Side-chain edits in a minibinder against an Oceanospirillales glycosyl transferase

The target was a glycosyl transferase family protein from Oceanospirillales.

Target sequence: MRPASPGCPNPRTACDRQYQTRSEIMTEEHPFTSYVRTLGRGKTSSRNLTQQEAHDAMRLIMQGDVHREQLGAFLMLLRVKEETAEELAGFCTGVQAAWTPLPERSVDIDWSCYAGKKRQLPWLVLVQLLLSELGYRQCIHGTRGHTPGRLYVQDVYAELGFPVLPSRTELDAWDPSDLAFLPLSVLAPRLEEIIQLRHILGLRSPVHSFCRLLNPFAAPTVLQAIFHPGYHVLHQGAAALLNYPVSLVIKGDSGEFERNPHADLTLYWARGSQTEETTLPRVFSERAERPETLDIRDLVQVWRGEARDRYGEAAVIHTLTLALMAHLTLAEPEARMQAEVAWQERNRSLL

Starting binder sequence: MTAEEILEELRENLENASPETRERLEALREEARRIRGQGDLSPEEKRERVQVVMWGQIIVATGSDYAIRKLEELLEKILARR

The two are predicted to dock like this:
């Protein structure tokens, strides 16, 4: 059975004029086909998508207007060509244009948590608690992965008894002054499905990267951590294309936004459309000692002041320092003074 | 006095703070939280007022001329916008 459009009087009169002429053989070209062709035509003719093309393609993906074969080809072609900053920015705005509308919400800091911690405890969770105690409203979002031995922030929230938002109903009722974790499966279930295609395709897709840029509530400060060196500049550039008031990209321990105090640090800034790189020297000159085990209860004991942890306390203070530098536009020493006060004067009963 | 010297003094003084000093620091923290929750302030106004409070905490903890100068610089910027 051929498509009905040739015998039906009216498909020819509407928006379908971009489809091929039906002179001899034809079906109308699917709207997504051109994106696959652009990425996949011969070596000398193929190119990356423009920002607008990436936006439109991702919007169709989010709406479900893509065949599985097209999606698989698209993701793998992007993997091989590698994304540009324009593509990451376009994918981000394409998601935002297509997802179920979010209520207006005033959020100060957007904090993506997609990698999971491997070598050290997730001290960044105590920084998030400090920021909440200081009255900062945070959108903390991410996913849980399947890498053995990693501690995902989503799971740490659940274990510590912090809220993990289970659905859009709870998200719609959420007051951002209250600390909570927003799973990607709640924010953008279609993106979570695409992340899971890794088990079928055998490779990561661009979704693992650009979710850090989503900033669903348009926070003026966006914190990103990227483990792979070449991707820092890419994500910095994408944030500049998105014109976020402030974005800070760091390598971060294990690819989470947590400073390793035993390493020199490069800060990849985007402020509106402008980018800048600055550096901070390591806090400790000796090598870090890796703990034999990662027991989340140690976070509680250190928060309560029942135990001391030299690495963890420095990671907390110096990560909070970075967040304050970004959000308050402070030089490092000034932000660090405020971080020291925040840590010493914390409400130890909150855990 | 350098910023690093003030940071060392700040840590020591916070560890050894009297109950009265801790009460004053907590009251300033509560004021900063209140400022962040004010719906009638712009993000820039909130940022500036919170910074005033945070420098106040550092002054309470250290008495530092450095922290006083930073507060004065901030207030001059705030007043210059008016």
């Amino acid at each position: 059975m051929r498509p009905a459009s040739p015998g039906c009087p009216n498909p020819r009169t509407a928006c379908d004029r971009q489809y091929q002429t039906r002179s001899e053989i034809m079906t109308e070209e699917h709207p997504f086909t051109s994106y696959v062709r652009t990425l996949g035509r011969g070596k000398t003719s193929s190119r990356n998508l423009t920002q607008q093309e990436a936006h439109d393609a991702m919007r169709l993906i989010m709406q479900g207007d893509v065949h599985r074969e097209q999606l698989g080809a698209f993701l793998m072609l992007l993997r091989v060509k590698e994304e540009t900053a324009e593509e990451l920015a376009g994918f981000c705005t394409g998601v935002q244009a297509a997802w179920t509308p979010l209520p207006e919400r005033s959020v100060d800091i957007d904090w993506s948590c997609y990698a999971g911690k491997k070598r050290q405890l997730p001290w960044l969770v105590l920084v998030q608690l400090l920021l909440s105690e200081l009255g900062y409203r945070q959108c903390i979002h991410g996913t849980r992965g399947h890498t053995p031995g990693r501690l995902y922030v989503q799971d740490v929230y659940a274990e510590l008894g912090f809220p993990v938002l289970p659905s859009r109903t709870e998200l719609d009722a959420w007051d951002p002054s209250d600390l909570a974790f927003l799973p990607l499966s709640v924010l953008a279930p279609r993106l979570e499905e695409i992340i899971q295609l890794r088990h079928i395709l055998g490779l990561r897709s661009p979704v693992h990267s650009f979710c850090r840029l989503l900033n669903p509530f348009a926070a003026p400060t966006v914190l990103q951590a990227i483990f792979h060196p070449g991707y820092h500049v890419l994500h910095q550039g994408a944030a500049a294309l998105l014109n976020y008031p402030v974005s800070l990209v760091i390598k971060g321990d294990s690819g989470e936004f947590e400073r390793n105090p035993h390493a020199d640090l490069t800060l990849y800034w985007a402020r509106g459309s402008q980018t800048e790189e600055t550096t901070l020297p390591r806090v400790f000159s000796e090598r870090a000692e890796r703990p034999e085990t990662l027991d989340i209860r140690d976070l509680v004991q250190v928060w309560r002041g029942e135990a001391r942890d030299r690495y963890g306390e420095a990671a907390v203070i110096h990560t909070l320092t970075l967040a304050l530098m970004a959000h308050l536009t402070l030089a490092e020493p000034e932000a660090r003074m405020q971080a020291e006060v925040a840590w010493q004067e914390r409400n130890r009963s909150l855990l | 006095m350098t910023a690093e010297e003030i940071l060392e003094e700040l840590r020591e003084n916070l560890e050894n703070a009297s109950p009265e000093t801790r009460e004053r620091l907590e009251a300033l923290r509560e004021e900063a939280r209140r400022i962040r929750g004010q719906g009638d302030l712009s993000p820039e106004e909130k940022r500036e007022r919170v910074q005033v409070v945070m420098w106040g905490q550092i002054i309470v903890a250290t008495g530092s001329d450095y922290a006083i100068r930073k507060l004065e610089e901030l207030l001059e910027k705030i007043l210059a916008r008016r």

Nothing here was measured; every structure and outcome is a computed prediction.

The first trial, G37A/Q51K/L79R, was predicted to strengthen binding and became the current lead. On binder helix 3, K51 kept the glutamine's hydrogen bond to the backbone of target L328 and added packing against target L330, plausibly through its longer aliphatic stem. Binder positions 37 and 79 made no lasting contact before or after, although no edit could be credited separately.

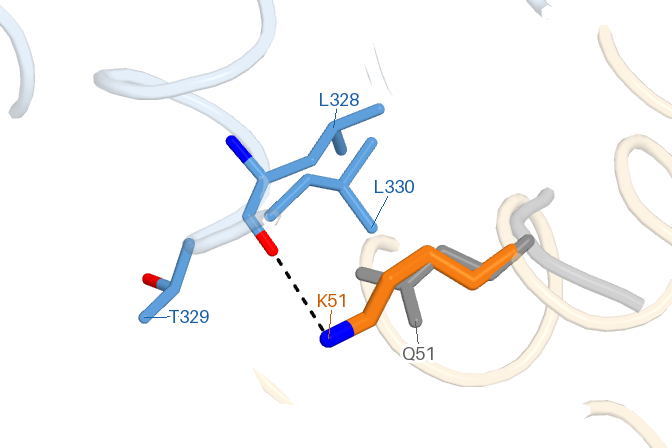
Q51K beside target L328, T329 and L330, with the old side chain gray, the new one orange and target residues blue. Dashes in these pictures mark polar contacts in a single prediction; only those that persist from model to model count as bonds in the text.

In trial 2, E4N/L10R/M54S was far inferior to the current lead by the score. Binder E4 had formed a salt bridge with target R336, while L10 had rested on target M337 and V341, and M54 on target L328 and Q338. These contacts vanished and the binder docked differently, suggesting that polar replacements suited this largely hydrophobic surface poorly.

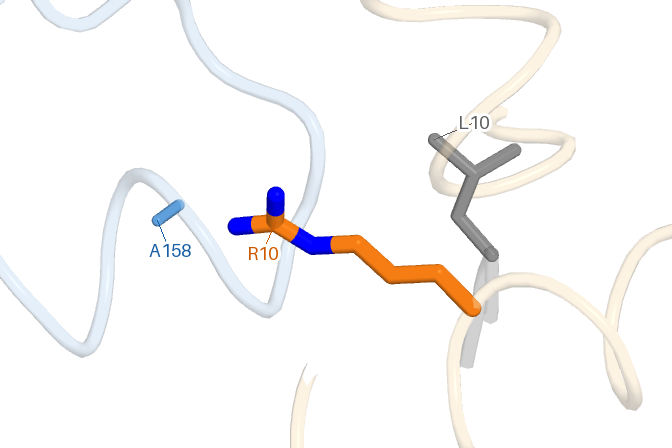
L10R near target A158, with the old binder overlaid on the variant.

R22K/R29K, in trial 3, was predicted to bind more weakly. On helix 2, R22 had paired with target E345, and R29 had paired with target E133 while hydrogen bonding to the E345 backbone. Neither lysine held a contact in the altered binding mode. Since charge was conserved, arginine's reach and broader hydrogen bonding probably mattered at one or both sites.

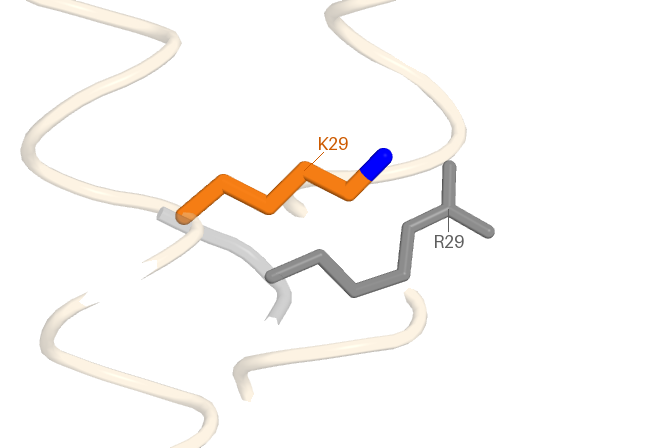
R29K with the two binders overlaid and no target residue near enough to draw.

Trial 4 introduced A32G, which was superior by the score and was carried forward. Neither residue at this helix 2 position engaged the target steadily. Neighboring R33 gained packing against target L134, and binder Y66 lost a hydrogen bond to target E334. Glycine may have let the helix adjust, but the contacts did not clearly explain the gain.

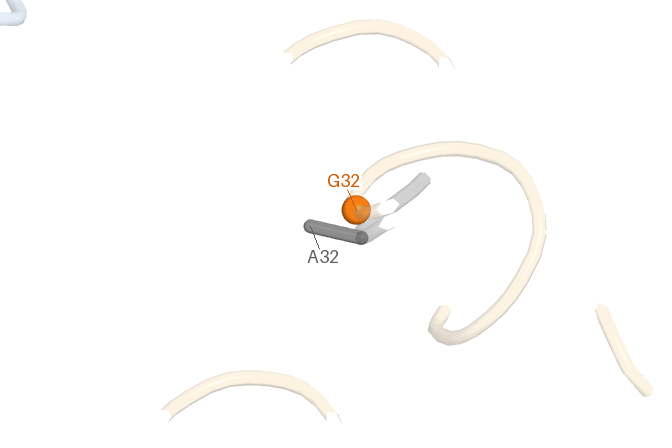
A32G, with no target residue within drawing range.

A3P, in trial 5, left predicted binding about unchanged and was not kept. A3 had lain against target P333, whereas proline only grazed target P333 and M337. Proline is often tolerated in the first turn of a helix, which may explain the neutral result.

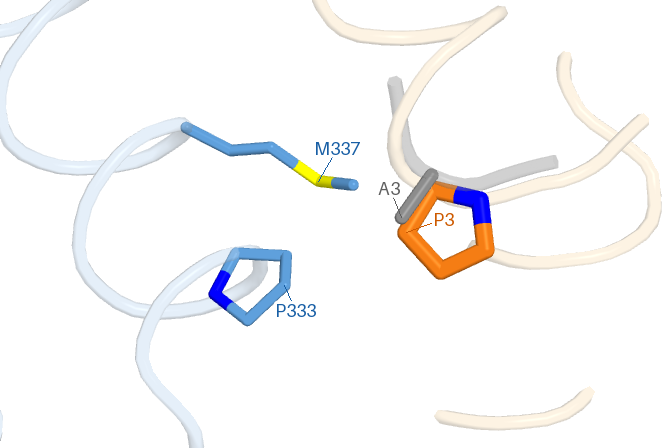
A3P beside target P333 and M337.

In trial 6, E15L/R22E/R29A was predicted to weaken binding greatly. Binder position 15 merely brushed target Q344 in either form. R22E removed the salt bridge to target E345, and A29 lost the one to target E133, retaining only a faint contact with E345. The binder shifted and formed salt bridges elsewhere, which evidently did not compensate. As in trial 3, this acidic region appeared to favor the arginines.

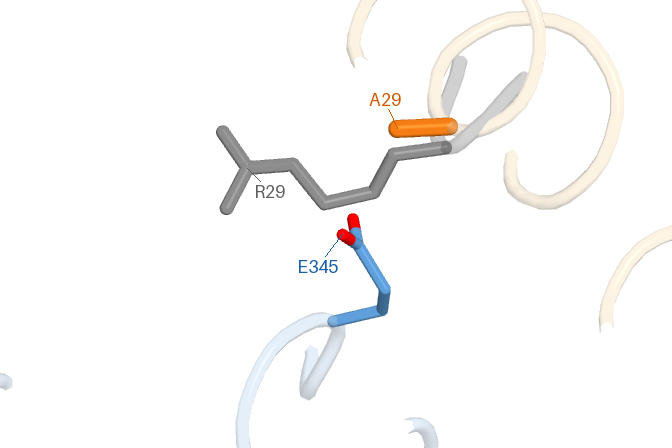
R29A near target E345, with the old binder overlaid on the variant.

The single edit M54Y made trial 7 far inferior by the score. M54, on helix 3, had fitted against target L328 and Q338, with a backbone hydrogen bond to the latter. The variant could not be placed reliably, so its contacts were unknown. A rigid aromatic ring was probably too bulky for a space that accepted flexible methionine.

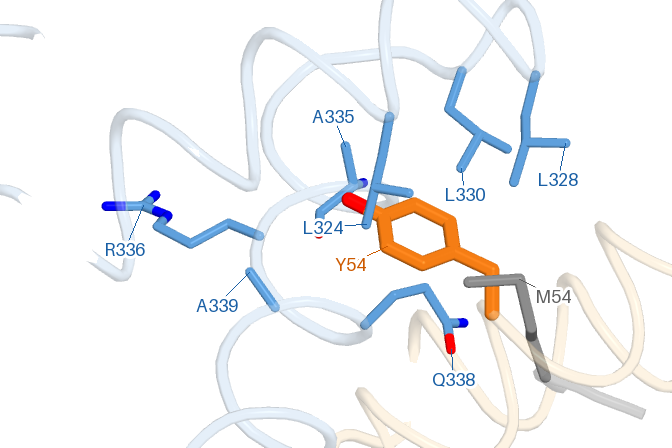
M54Y overlaid on the earlier complex, among target L324, L328, L330, A335, R336, Q338 and A339.

Trial 8, L7K/R47K, was predicted to bind much more weakly. L7 on helix 1 had nestled against target P333, R336 and M337, and R47 on helix 3 had leaned on target L328. In a different binding mode, K7 had no stable partner, and K47 touched target A173 near the like charge of target R105. Charging the hydrophobic face of helix 1 was a likely cause, although the edits were not separated.

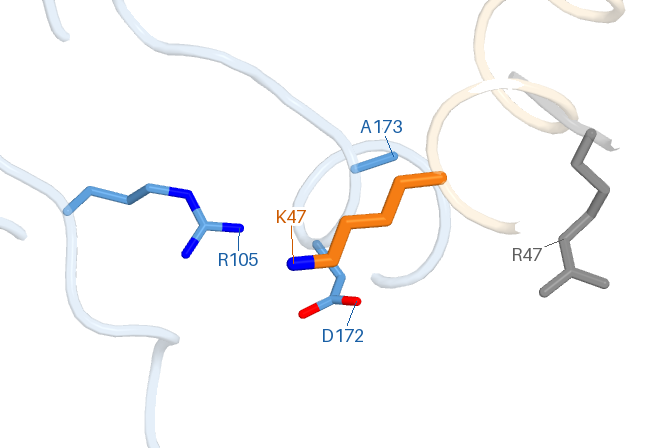
R47K near target R105, D172 and A173, with the two binders overlaid.

E4D/L25Q/R33M, in trial 9, was markedly inferior by the score. D4 retained the salt bridge to target R336, and Q25 still lay against target E345. M33 stayed on target L134 but lost the arginine's hydrogen bond to the backbone of target E133. Target Q338 also exchanged a hydrogen bond with binder M54 for one with binder Q57. These modest changes did not fully explain so large a decline.

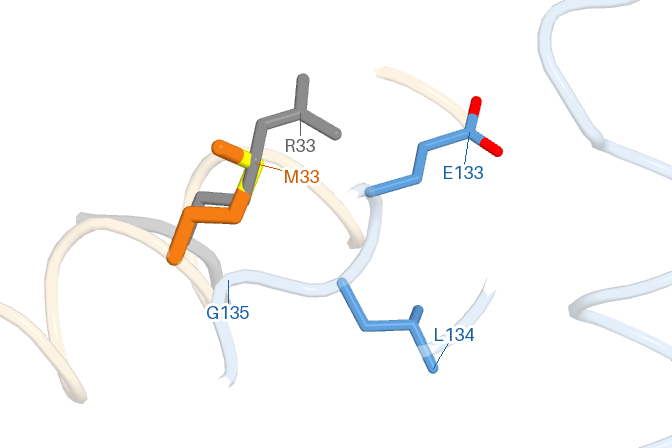
R33M beside target E133, L134 and G135.

In trial 10, I58N alone was predicted to weaken binding sharply. I58 on helix 3 had covered target M337, whereas N58 met target G161 in a different arrangement and hydrogen bonded to its backbone. The result suggested that the original site depended on a nonpolar partner for M337 at this position.

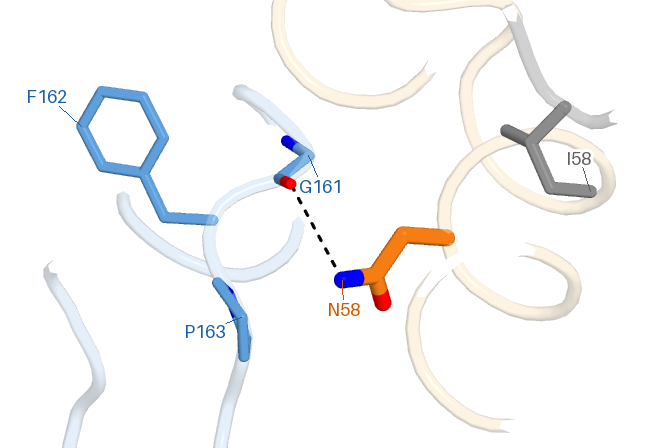
I58N near target G161, F162 and P163, with the two binders overlaid.

Trial 11 combined L7F/L10Y/R36I and was far inferior by the score. Both aromatic residues still reached target M337, but Y10 lacked the leucine's contact with target V341, and the displaced binder lost its A3 and I6 packing. I36 gave up the arginine's contacts with target L134, G135 and Y136, including the hydrogen bonds. Crowding on helix 1, loss of this helix 2 anchor, or both could have been responsible.

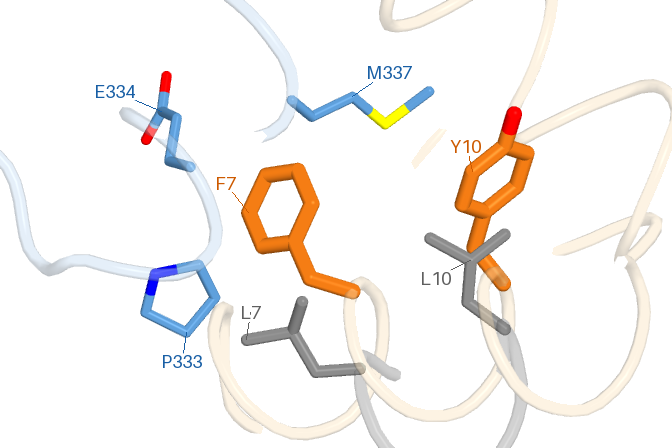
L7F/L10Y near target P333, E334 and M337, with the two binders overlaid.

Much weaker binding was predicted for I6L/L14P in trial 12. I6 had contacted target M337, and L14 had sat against target V341 and Q344; the variant yielded no dependable placement. Proline, which lacks a backbone amide hydrogen, may have disrupted the end of helix 1, although a contribution from I6L could not be excluded.

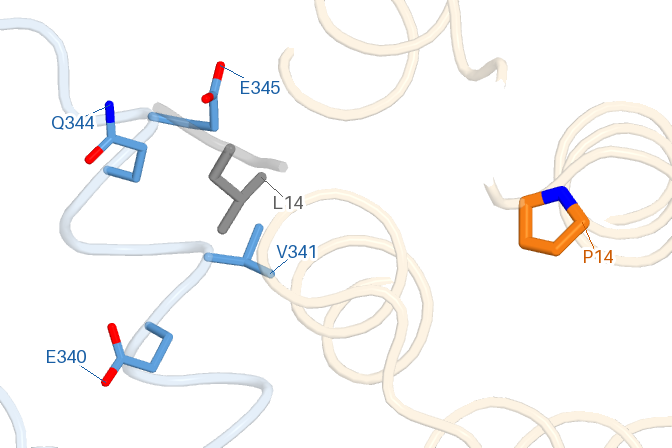
L14P overlaid on the earlier complex, beside target E340, V341, Q344 and E345.

Trial 13, R11M/L14A/R22Y, was also far inferior by the score. It removed the salt bridges from R11 to target E340 and from R22 to target E345, along with the packing of binder L14. None of the replacements held a contact, and the binder settled differently, probably because charge pairing and hydrophobic contact were lost together.

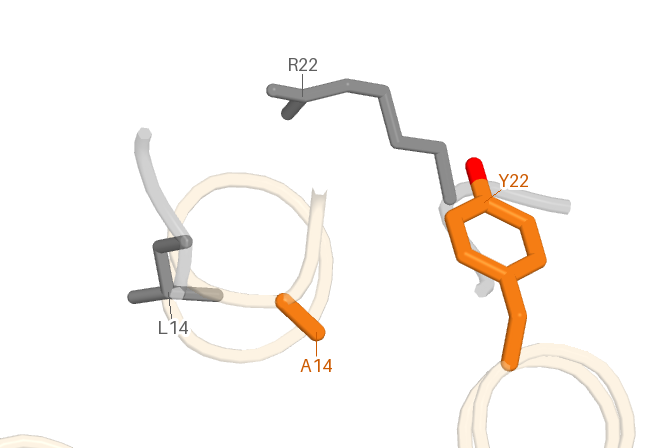
L14A/R22Y with the two binders overlaid and no target residue near enough to draw.

In trial 14, I6V/E26A was predicted to bind more tightly and replaced the current lead. The smaller V6 preserved contact with target M337, while position 26 on helix 2 had no steady partner in either form. Binder R11 gained packing against target E340, and R33 gained a hydrogen bond to the backbone of target S132. A subtly closer fit, or less negative charge near an acidic surface, may have helped.

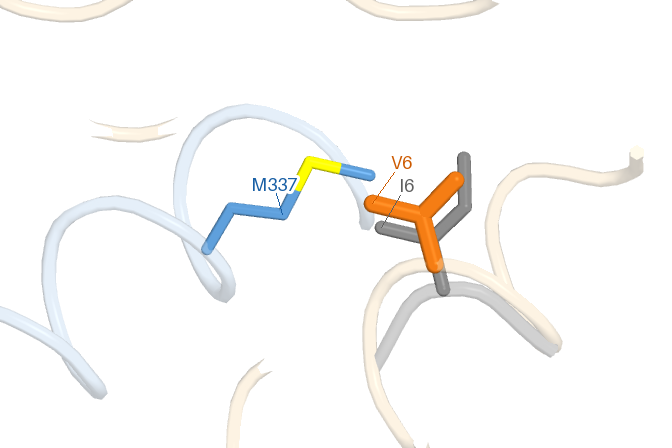
I6V beside target M337.

The best design overall carried I6V/E26A/A32G/G37A/Q51K/L79R and was far superior to the start by the score, with a confidently modelled interface.

Final binder sequence: MTAEEVLEELRENLENASPETRERLAALREEGRRIRAQGDLSPEEKRERVKVVMWGQIIVATGSDYAIRKLEELLEKIRARR

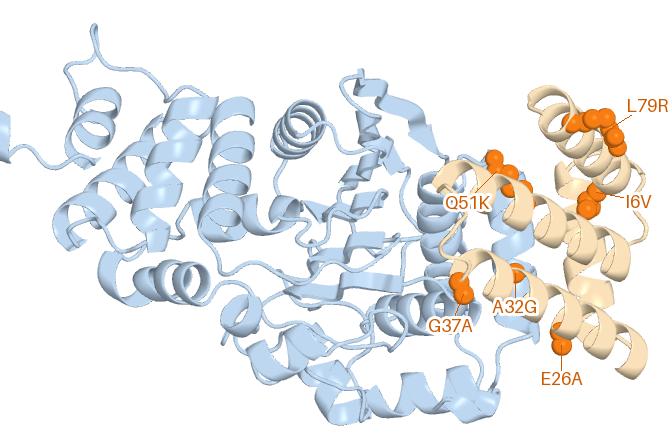
The final complex, with the target pale blue, the binder pale orange and side chains that differ from the start as orange spheres.

Overall, the predictions favored a hydrophobic binder face over target M337 and V341, formed by V6, L7, L10, L14, W55, I58 and Y66, with flexible M54 against target Q338. Around it, they favored binder arginines at 11, 22 and 29, paired with target E340, E345 and E133, and at 33 and 36, hydrogen bonded to the target segment from S132 to Y136. Binder K51 met target L328 and L330, while binder E4 and K70 paired with target R336 and E334. Single edits argued most directly against tyrosine at binder position 54 and asparagine at 58. Less certainly, combined edits argued against charged or aromatic residues at 7 and 10, proline or alanine at 14, and replacing the interface arginines, even with lysine.